# Mutating an antibody Fv against a Microbacterium DUF2795 protein

The target was a DUF2795 domain-containing protein from Microbacterium.

Target sequence: MRHHSPHTSTLESAAHERLLGTLRSIDYPATKDDLLRIAVLDHLEVPTIDAIHELPTRDYHGISEVLKEIALD

Starting Fv, numbered sequentially along each chain: VH: EVQLVESGGGLVQPGGSLRLSCAASGFTLSDNNMHWVRQAPGKGLEWVASIQFRLGTTYYADSVKGRFTISADTSKNTAYLQMNSLRAEDTAVYYCARLGKGLGFDYWGQGTLVTVSS VL: DIQMTQSPSSLSASVGDRVTITCRASQSISNDLAWYQQKPGKAPKLLIYSASTLQSGVPSRFSGSRSGTDFTLTISSLQPEDFATYYCQQSDSSPRTFGQGTKVEIK

This is the structural model for those sequences.
């Protein structure tokens, strides 16, 4: 478990931009499993996929909703 | 080189059915997200339905849910909109559109007119 | 549903004018906003995606910007081919929703 960044950023800037590209390639609503599947298909970085695994299990109704949950760390 | 061509529009009575086709060329349909957007005469744009092939999901506007079905035949690189129980308020030009980078519709067909009238 | 409110509904302008069209989202949509141009009898044409990114082949006189939930399309020097109706559209969540349109007419 990684906690020690006080900013709690789990993603580098370049990895964050790739995540945005992936999130913009799908329609919503999307489940956590949908997000994981598309992240794997787009070959996103392991830390990014790990961050998606940590999302609450629920439907996400927009990109902003996904980004809020990832950015809370 | 990317092209979308709609067909299947026409005049139909209320309660009738039509199937619209959207033939895609210059890209593989099943690698993309495809949408139907309609425009009533003299009015603005209204999103109708979408199919997301990579995730196997379909979505519908509340105004058409239960009456319209979006589908595709990937061997023909063609999407479809089956429209049942048609109403006068479904009268519109129907466009198919591809969802591009940044979630804008980067390619559109020229539209096919559906007129629902007694 | 996210409502997109465009203003003005129409405007008259002359060739060479600077034209500004605004679009307000009823809630945050991040940068997930597109602008389209539509001429009578034609399909919409994508101008701007992601609030400010110019689509390939679109003239640089078009630009987009964001301030919170307010989005702006600017045409820096209006050309004869720019007389059309313009729509914004949010892509943050389903259903995708469009503004009601802004008709730009010759003065």
């Amino acid at each position: 478990m990684r906690h020690h960044s006080p900013h709690t950023s789990t993603l580098e800037s370049a990895a964050h931009e790739r995540l945005l590209g992936t999130l913009r390639s799908i329609d919503y609503p999307a489940t956590k499993d949908d997000l994981l599947r598309i992240a794997v298909l787009d070959h996103l970085e392991v830390p990014t996929i790990d961050a998606i695994h940590e999302l609450p299990t629920r439907d996400y109704h927009g990109i902003s909703e996904v980004l809020k949950e990832i950015a809370l760390d | 080189e990317v092209q979308l061509v709609e067909s299947g529009g026409g005049l139909v009575q209320p309660g009738g059915s039509l199937r619209l086709s959207c033939a895609a060329s210059g890209f593989t349909l099943s690698d993309n997200n495809m949408h139907w957007v309609r425009q009533a005469p003299g009015k603005g744009l209204e999103w109708v339905a979408s199919i997301q092939f990579r995730l196997g999901t379909t979505y519908y506007a509340d105004s058409v849910k239960g009456r319209f079905t979006i589908s595709a035949d990937t061997s023909k690189n063609t999407a479809y909109l089956q429209m049942n129980s048609l109403r006068a308020e479904d009268t519109a030009v129907y466009y198919c559109a591809r969802l591009g980078k940044g979630l804008g519709f980067d390619y559109w067909g020229q539209g096919t007119l559906v007129t629902v009238s007694s | 549903d996210i409502q997109m409110t465009q203003s003005p509904s129409s405007l008259s302008a002359s060739v060479g004018d600077r034209v500004t069209i605004t679009c307000r989202a009823s809630q945050s949509i991040s940068n997930d906003l597109a602008w389209y141009q539509q001429k009578p009898g034609k399909a919409p044409k994508l101008l701007i995606y992601s609030a400010s990114t110019l689509q390939s082949g679109v003239p640089s006189r078009f630009s987009g910007s964001r301030s919170g939930t307010d989005f702006t399309l600017t045409i820096s020097s209006l050309q004869p081919e720019d007389f059309a109706t313009y729509y914004c559209q949010q892509s943050d969540s389903s259903p995708r929703t469009f503004g009601q349109g802004t008709k730009v007419e010759i003065k």

However plausible they look, all structures and binding effects here were computed, not measured.

## Heavy-chain Q52R with light-chain S91T, S94G and R96K

Together, these substitutions reduced predicted affinity for the target. Heavy-chain Gln52 had hydrogen-bonded to the backbone of target Asp27, while light-chain Arg96 paired with its carboxylate. Light-chain Ser94 had bonded to the backbone of target Tyr28, and light-chain Ser91 grazed target Ile63. The mutant could not be placed reliably. Disruption around Asp27 was a plausible cause, but no single mutation could be blamed.

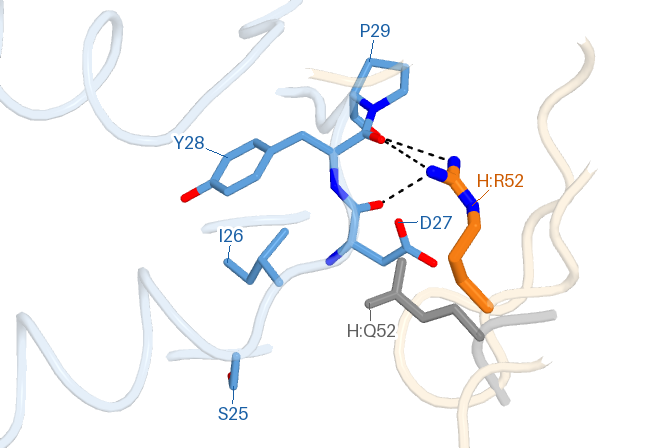
Heavy-chain Q52R, with the old side chain gray, the new one orange and target residues Ser25 to Pro29 blue. Throughout, dashed lines are the polar contacts of just the one model drawn; only those that persist from model to model count as bonds in the text.

## Heavy-chain L55F

L55F appeared detrimental to modelled binding. The CDR-H2 leucine had rested against target Ile26, Asp34 and Arg37, whereas phenylalanine gave no dependable pose. A rigid ring may have been too bulky there.

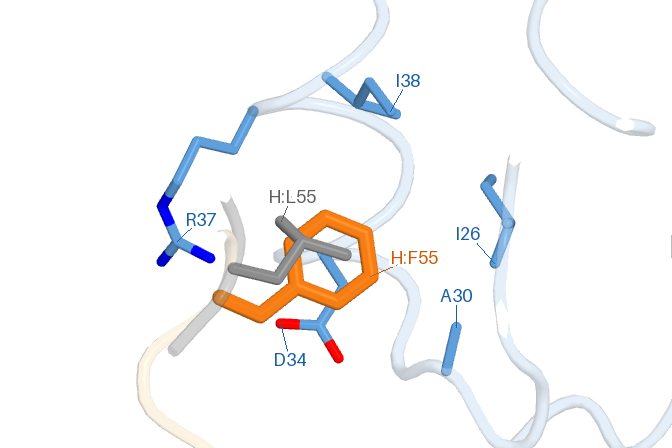
Heavy-chain L55F beside target Ile26, Asp34, Arg37 and Ile38.

## Heavy-chain N33V

As far as predicted binding went, N33V was detrimental. The CDR-H1 asparagine had hydrogen-bonded to the backbone of target Ser25. Valine's side chain cannot do that, which may explain its uncertain placement. The starting Fv remained the best design so far.

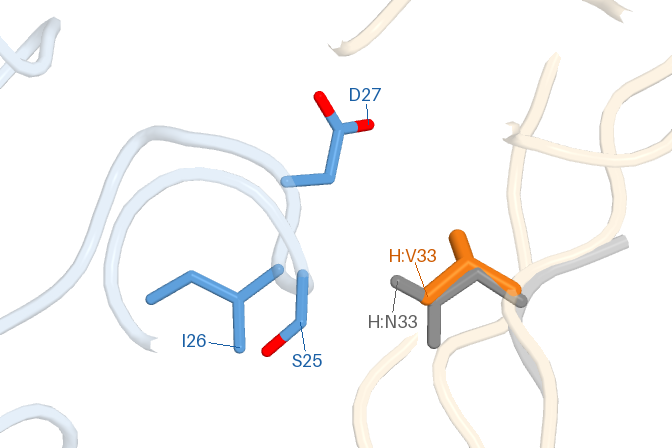
Heavy-chain N33V near target Ser25, Ile26 and Asp27.

## Heavy-chain K101T with light-chain D32F

In this mutant, predicted recognition of the target improved over the starting Fv. Light-chain Asp32 had formed a salt bridge with target Arg24, and phenylalanine instead lay against target Ile63. Heavy-chain Thr101 brushed Arg24 where lysine had made no lasting contact, while heavy-chain Leu55 lost its packing against target Arg37. Covering a hydrophobic patch may have outweighed the salt bridge, although neither mutation was tested alone. Both were carried forward.

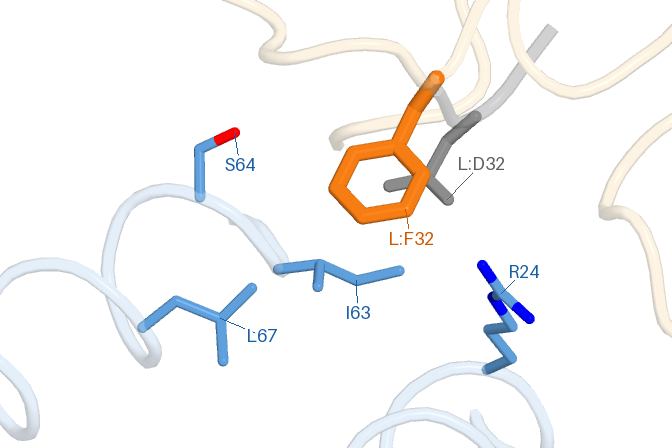
Light-chain D32F with target Arg24, Ile63, Ser64 and Leu67.

## Heavy-chain T101G with light-chain F32K

These substitutions sharply reduced predicted affinity. They removed the ring against target Ile63 and the threonine near target Arg24, and no convincing complex emerged. Lysine probably suited the hydrophobic patch poorly, and glycine may also have loosened CDR-H3.

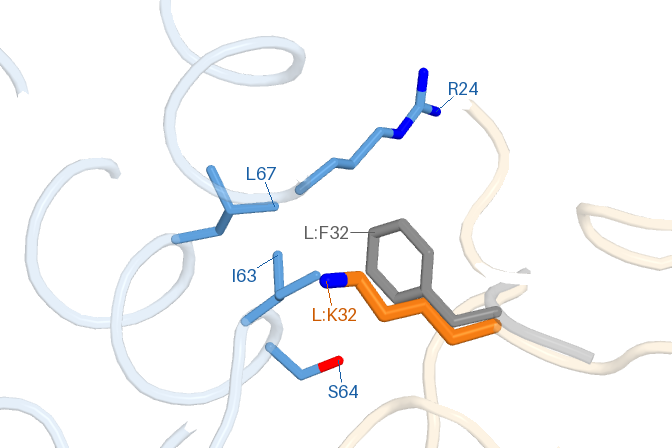
Light-chain F32K, overlaid on the earlier pose, with target Arg24, Ile63 and Leu67.

## Heavy-chain L55M

L55M appeared to harm computed binding. Leucine had nestled against target Ile26, Asp34 and Ile38, but the methionine mutant had no trustworthy pose. Since phenylalanine had also lost, leucine's compact, branched shape seemed to matter beyond hydrophobicity.

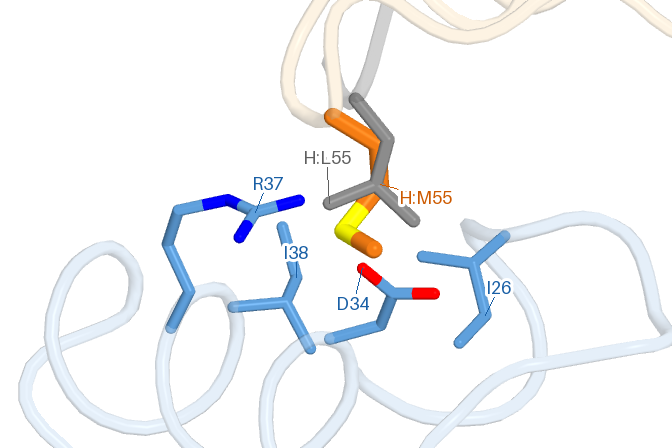
Heavy-chain L55M beside target Ile26, Asp34, Arg37 and Ile38.

## Light-chain D92G

For predicted binding, D92G was detrimental. The CDR-L3 aspartate had shared a main-chain hydrogen bond with target Ile63, and had both bonded to and leaned on target Ser64. Glycine made main-chain bonds to both residues. Heavy-chain Leu103 gained contact with Ile63 and light-chain Ile29 with Ser64, but this apparently did not make up for the missing side chain.

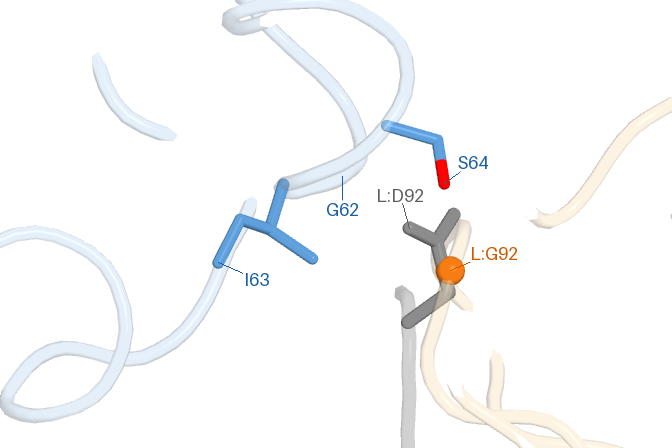
Light-chain D92G with target Gly62, Ile63 and Ser64.

## Heavy-chain N32F, T101K and G104A with light-chain F32D

Modelled recognition was poorer in this mutant than in the best design so far. The mutated heavy-chain positions made no steady contact before or after. Light-chain Asp32 only skimmed target Arg24 and Ile63, so losing the ring was a likely contributor. Elsewhere, packing against target Arg37 returned, but packing against target Tyr28 and a bond to the target Ser64 backbone disappeared.

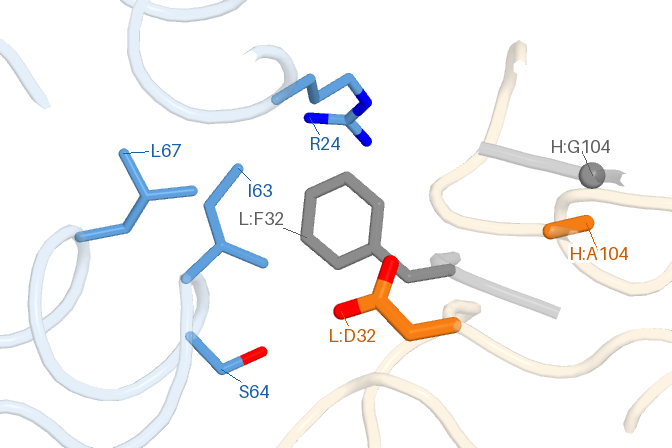
Light-chain F32D and heavy-chain G104A with target Arg24, Ile63 and Leu67.

## Light-chain D92F

The D92F substitution greatly reduced predicted affinity, and the Fv could not be positioned with confidence. Phenylalanine could not replace aspartate's side-chain hydrogen bonding to target Ser64, and its bulk may have obstructed the backbone's approach to target Ile63.

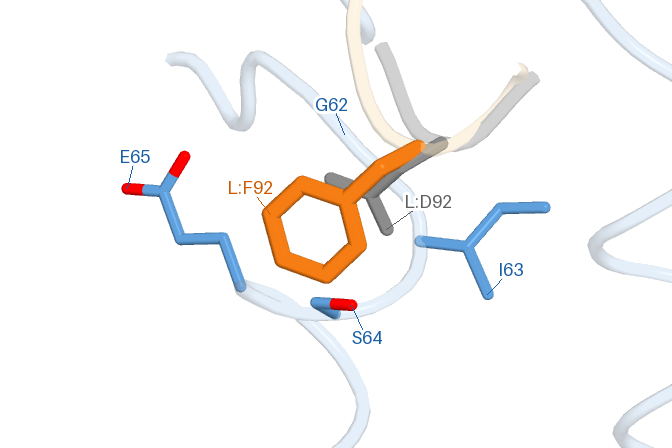
Light-chain D92F, overlaid on the earlier pose, with target Gly62 to Glu65.

## Heavy-chain G102N

G102N appeared beneficial to modelled binding and was kept. Neither residue at this CDR-H3 position touched the target consistently. Heavy-chain Arg54 gained packing against target Ile26, while heavy-chain Tyr59 lost packing against target Tyr28 and a bond to the target Pro29 backbone. These contacts did not explain the gain, though a less flexible loop was one possibility.

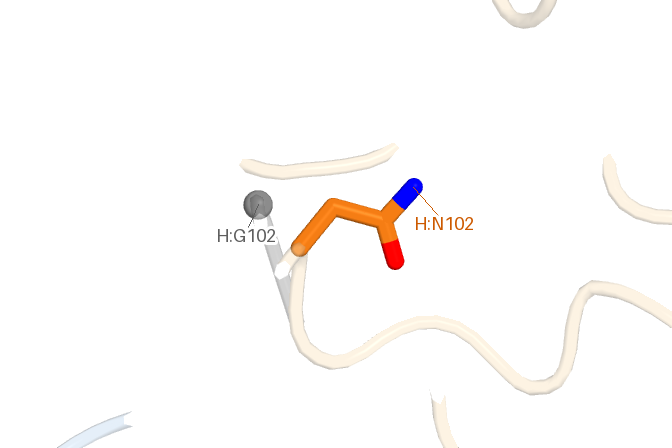
Heavy-chain G102N, with no target residue close enough to draw.

## Light-chain D92P

As far as computed binding went, D92P was severely detrimental, and no reliable pose was found. Proline removes the carboxylate and backbone NH and restricts the main chain, so it probably upset the hydrogen bonding to target Ile63 and Ser64.

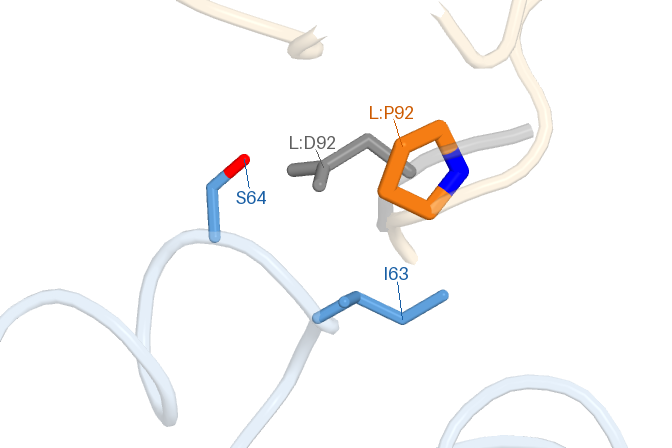
Light-chain D92P, overlaid on the earlier pose, with target Ile63 and Ser64.

## Light-chain D92N

In the D92N mutant, predicted recognition was far poorer than in the best design so far, and placement was uncertain. Asparagine is nearly aspartate's shape, which suggested that charge mattered. Target Ile63 and Ser64 began a helix, where exposed backbone NH groups tend to welcome a carboxylate. Glycine may have suffered less because it could adjust its backbone.

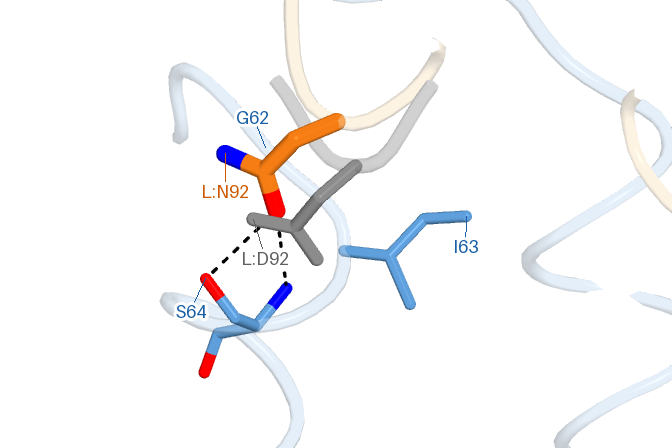
Light-chain D92N near target Gly62, Ile63 and Ser64.

## Light-chain R96Y

The R96Y substitution lowered expected affinity. Tyrosine lay against target Asp27 and bonded to the target Tyr28 backbone, but arginine's salt bridge to Asp27 was gone. Heavy-chain His35 and Gln52 lost hydrogen bonds to Asp27, while heavy-chain Asn33 and Tyr59 gained them. Neutral partners apparently could not stand in for the positive charge.

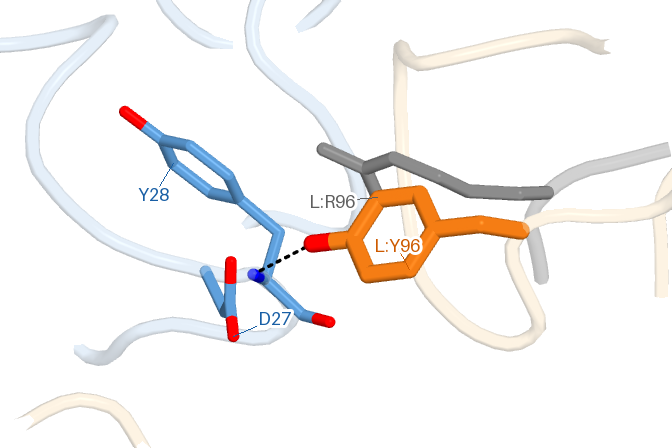
Light-chain R96Y with target Asp27 and Tyr28.

## Heavy-chain L103G

L103G appeared to help predicted binding and was carried forward. Leucine had pressed against target Arg24, which glycine hardly reached. Heavy-chain Asn33 gained a bond to target Asp27, and heavy-chain Leu55 shifted from target Ile26 to Arg37 and Ile38, while heavy-chain Gln52 and Arg54 lost some packing. Removing bulk may have let the Fv settle differently.

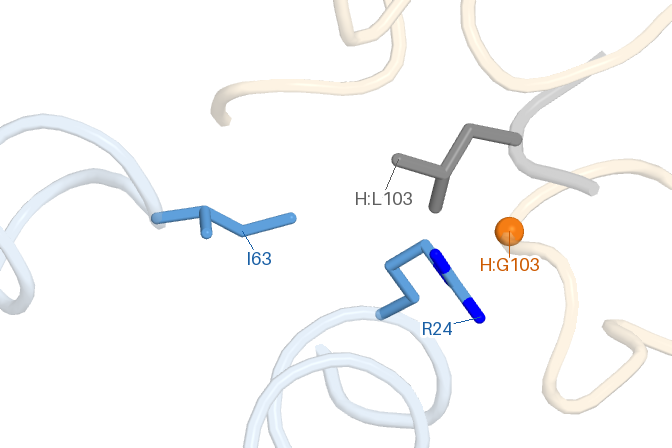
Heavy-chain L103G near target Arg24 and Ile63.

## Heavy-chain L55N and G103S with light-chain S30F and F32L

For modelled binding, this combination was strongly detrimental. Light-chain Phe32 had by now covered target Leu20, Arg24, Ile63 and Leu67, and heavy-chain Leu55 had sat against target Asp34, Arg37 and Ile38. The other mutated positions had made only glancing contact. Weakening both packing sites was a reasonable explanation, but the mutant gave no credible pose to inspect.

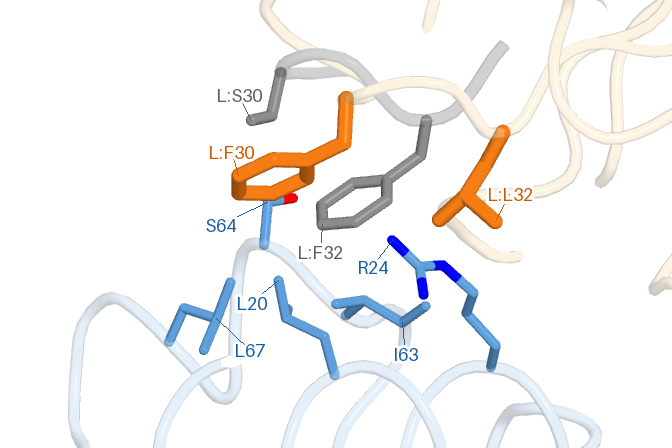
Light-chain F32L and S30F with target Leu20, Arg24, Ile63, Ser64 and Leu67.

## Heavy-chain D31S and G104A

With D31S and G104A, predicted recognition roughly equalled that of the best design so far. Neither position engaged the target steadily before or after, although light-chain Arg96 gained a bond to the target Arg24 backbone. The pair was not kept.

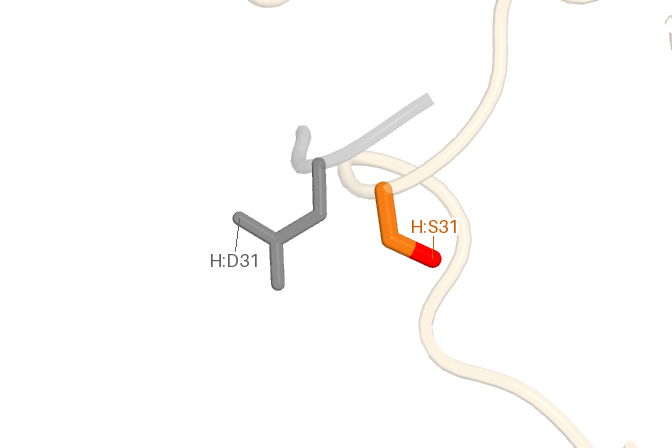
Heavy-chain D31S, with no target residue within drawing range.

## Heavy-chain D31S and T101K with light-chain N31D and D92E

These substitutions enhanced predicted affinity and were kept. Heavy-chain Lys101 preserved threonine's backbone bond to target Arg24, and added packing against target Gly21 and a salt bridge with target Asp42. Light-chain Glu92 retained the charge and the bonds to target Ile63 and Ser64 while also reaching target Gly62. Position 31 of each antibody chain remained without steady contact.

Elsewhere, heavy-chain Arg54 and light-chain Arg96 gained bonds to the target backbone, and heavy-chain Tyr59 let go of target Tyr28 and Pro29. The lysine and glutamate were plausible contributors, but neither was isolated.

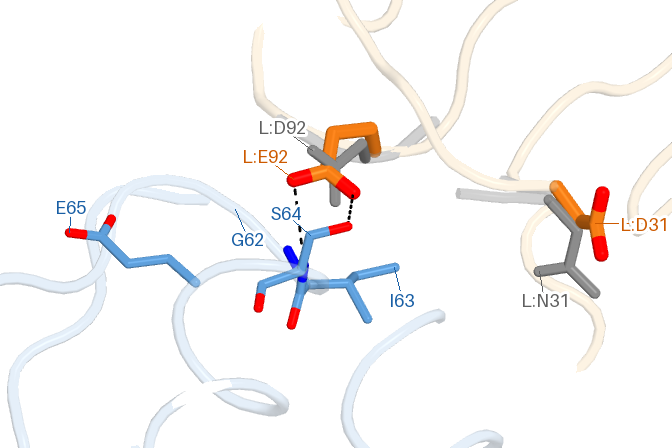
Light-chain D92E and N31D with target Gly62 to Glu65.

## The resulting design and what the target wants

That last mutant was the best overall, with far better predicted binding than the start. It carried heavy-chain D31S, G102N and L103G and light-chain N31D, D32F and D92E, with heavy-chain Lys101 restored.

Final Fv: VH: EVQLVESGGGLVQPGGSLRLSCAASGFTLSSNNMHWVRQAPGKGLEWVASIQFRLGTTYYADSVKGRFTISADTSKNTAYLQMNSLRAEDTAVYYCARLGKNGGFDYWGQGTLVTVSS VL: DIQMTQSPSSLSASVGDRVTITCRASQSISDFLAWYQQKPGKAPKLLIYSASTLQSGVPSRFSGSRSGTDFTLTISSLQPEDFATYYCQQSESSPRTFGQGTKVEIK

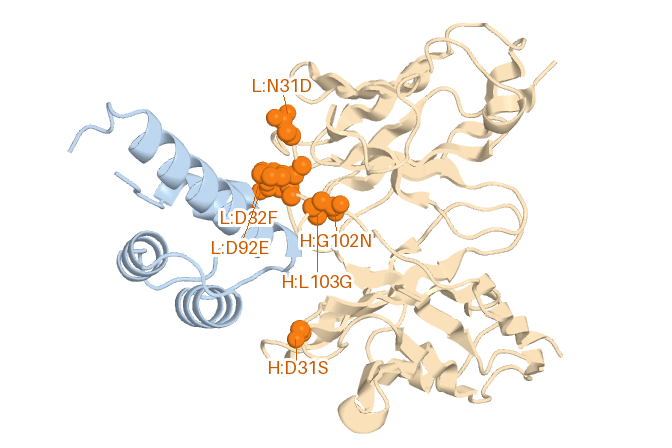
The final complex, with the target pale blue, the binder pale orange and side chains that differ from the start as orange spheres.

The predictions favored surrounding target Asp27 with a positive charge from light-chain Arg96 and polar partners at heavy-chain Asn33, Ser50 and Gln52. Near target Ile63 and Ser64, they favored an aromatic ring at light-chain position 32, though it was only changed in combinations, and an acid at light-chain position 92. Heavy-chain Leu55 suited the target helix bearing Asp34, Arg37 and Ile38, while heavy-chain Arg54 and Lys101 supplied positive charge beside target Asp42. In CDR-H3, Asn102 and a small Gly103 were preferred despite little direct contact.

The predictions argued against neutralizing light-chain position 92 or 96, putting a charge at light-chain position 32, replacing heavy-chain Asn33 with valine, or exchanging heavy-chain Leu55 for a bulkier or more flexible hydrophobic residue.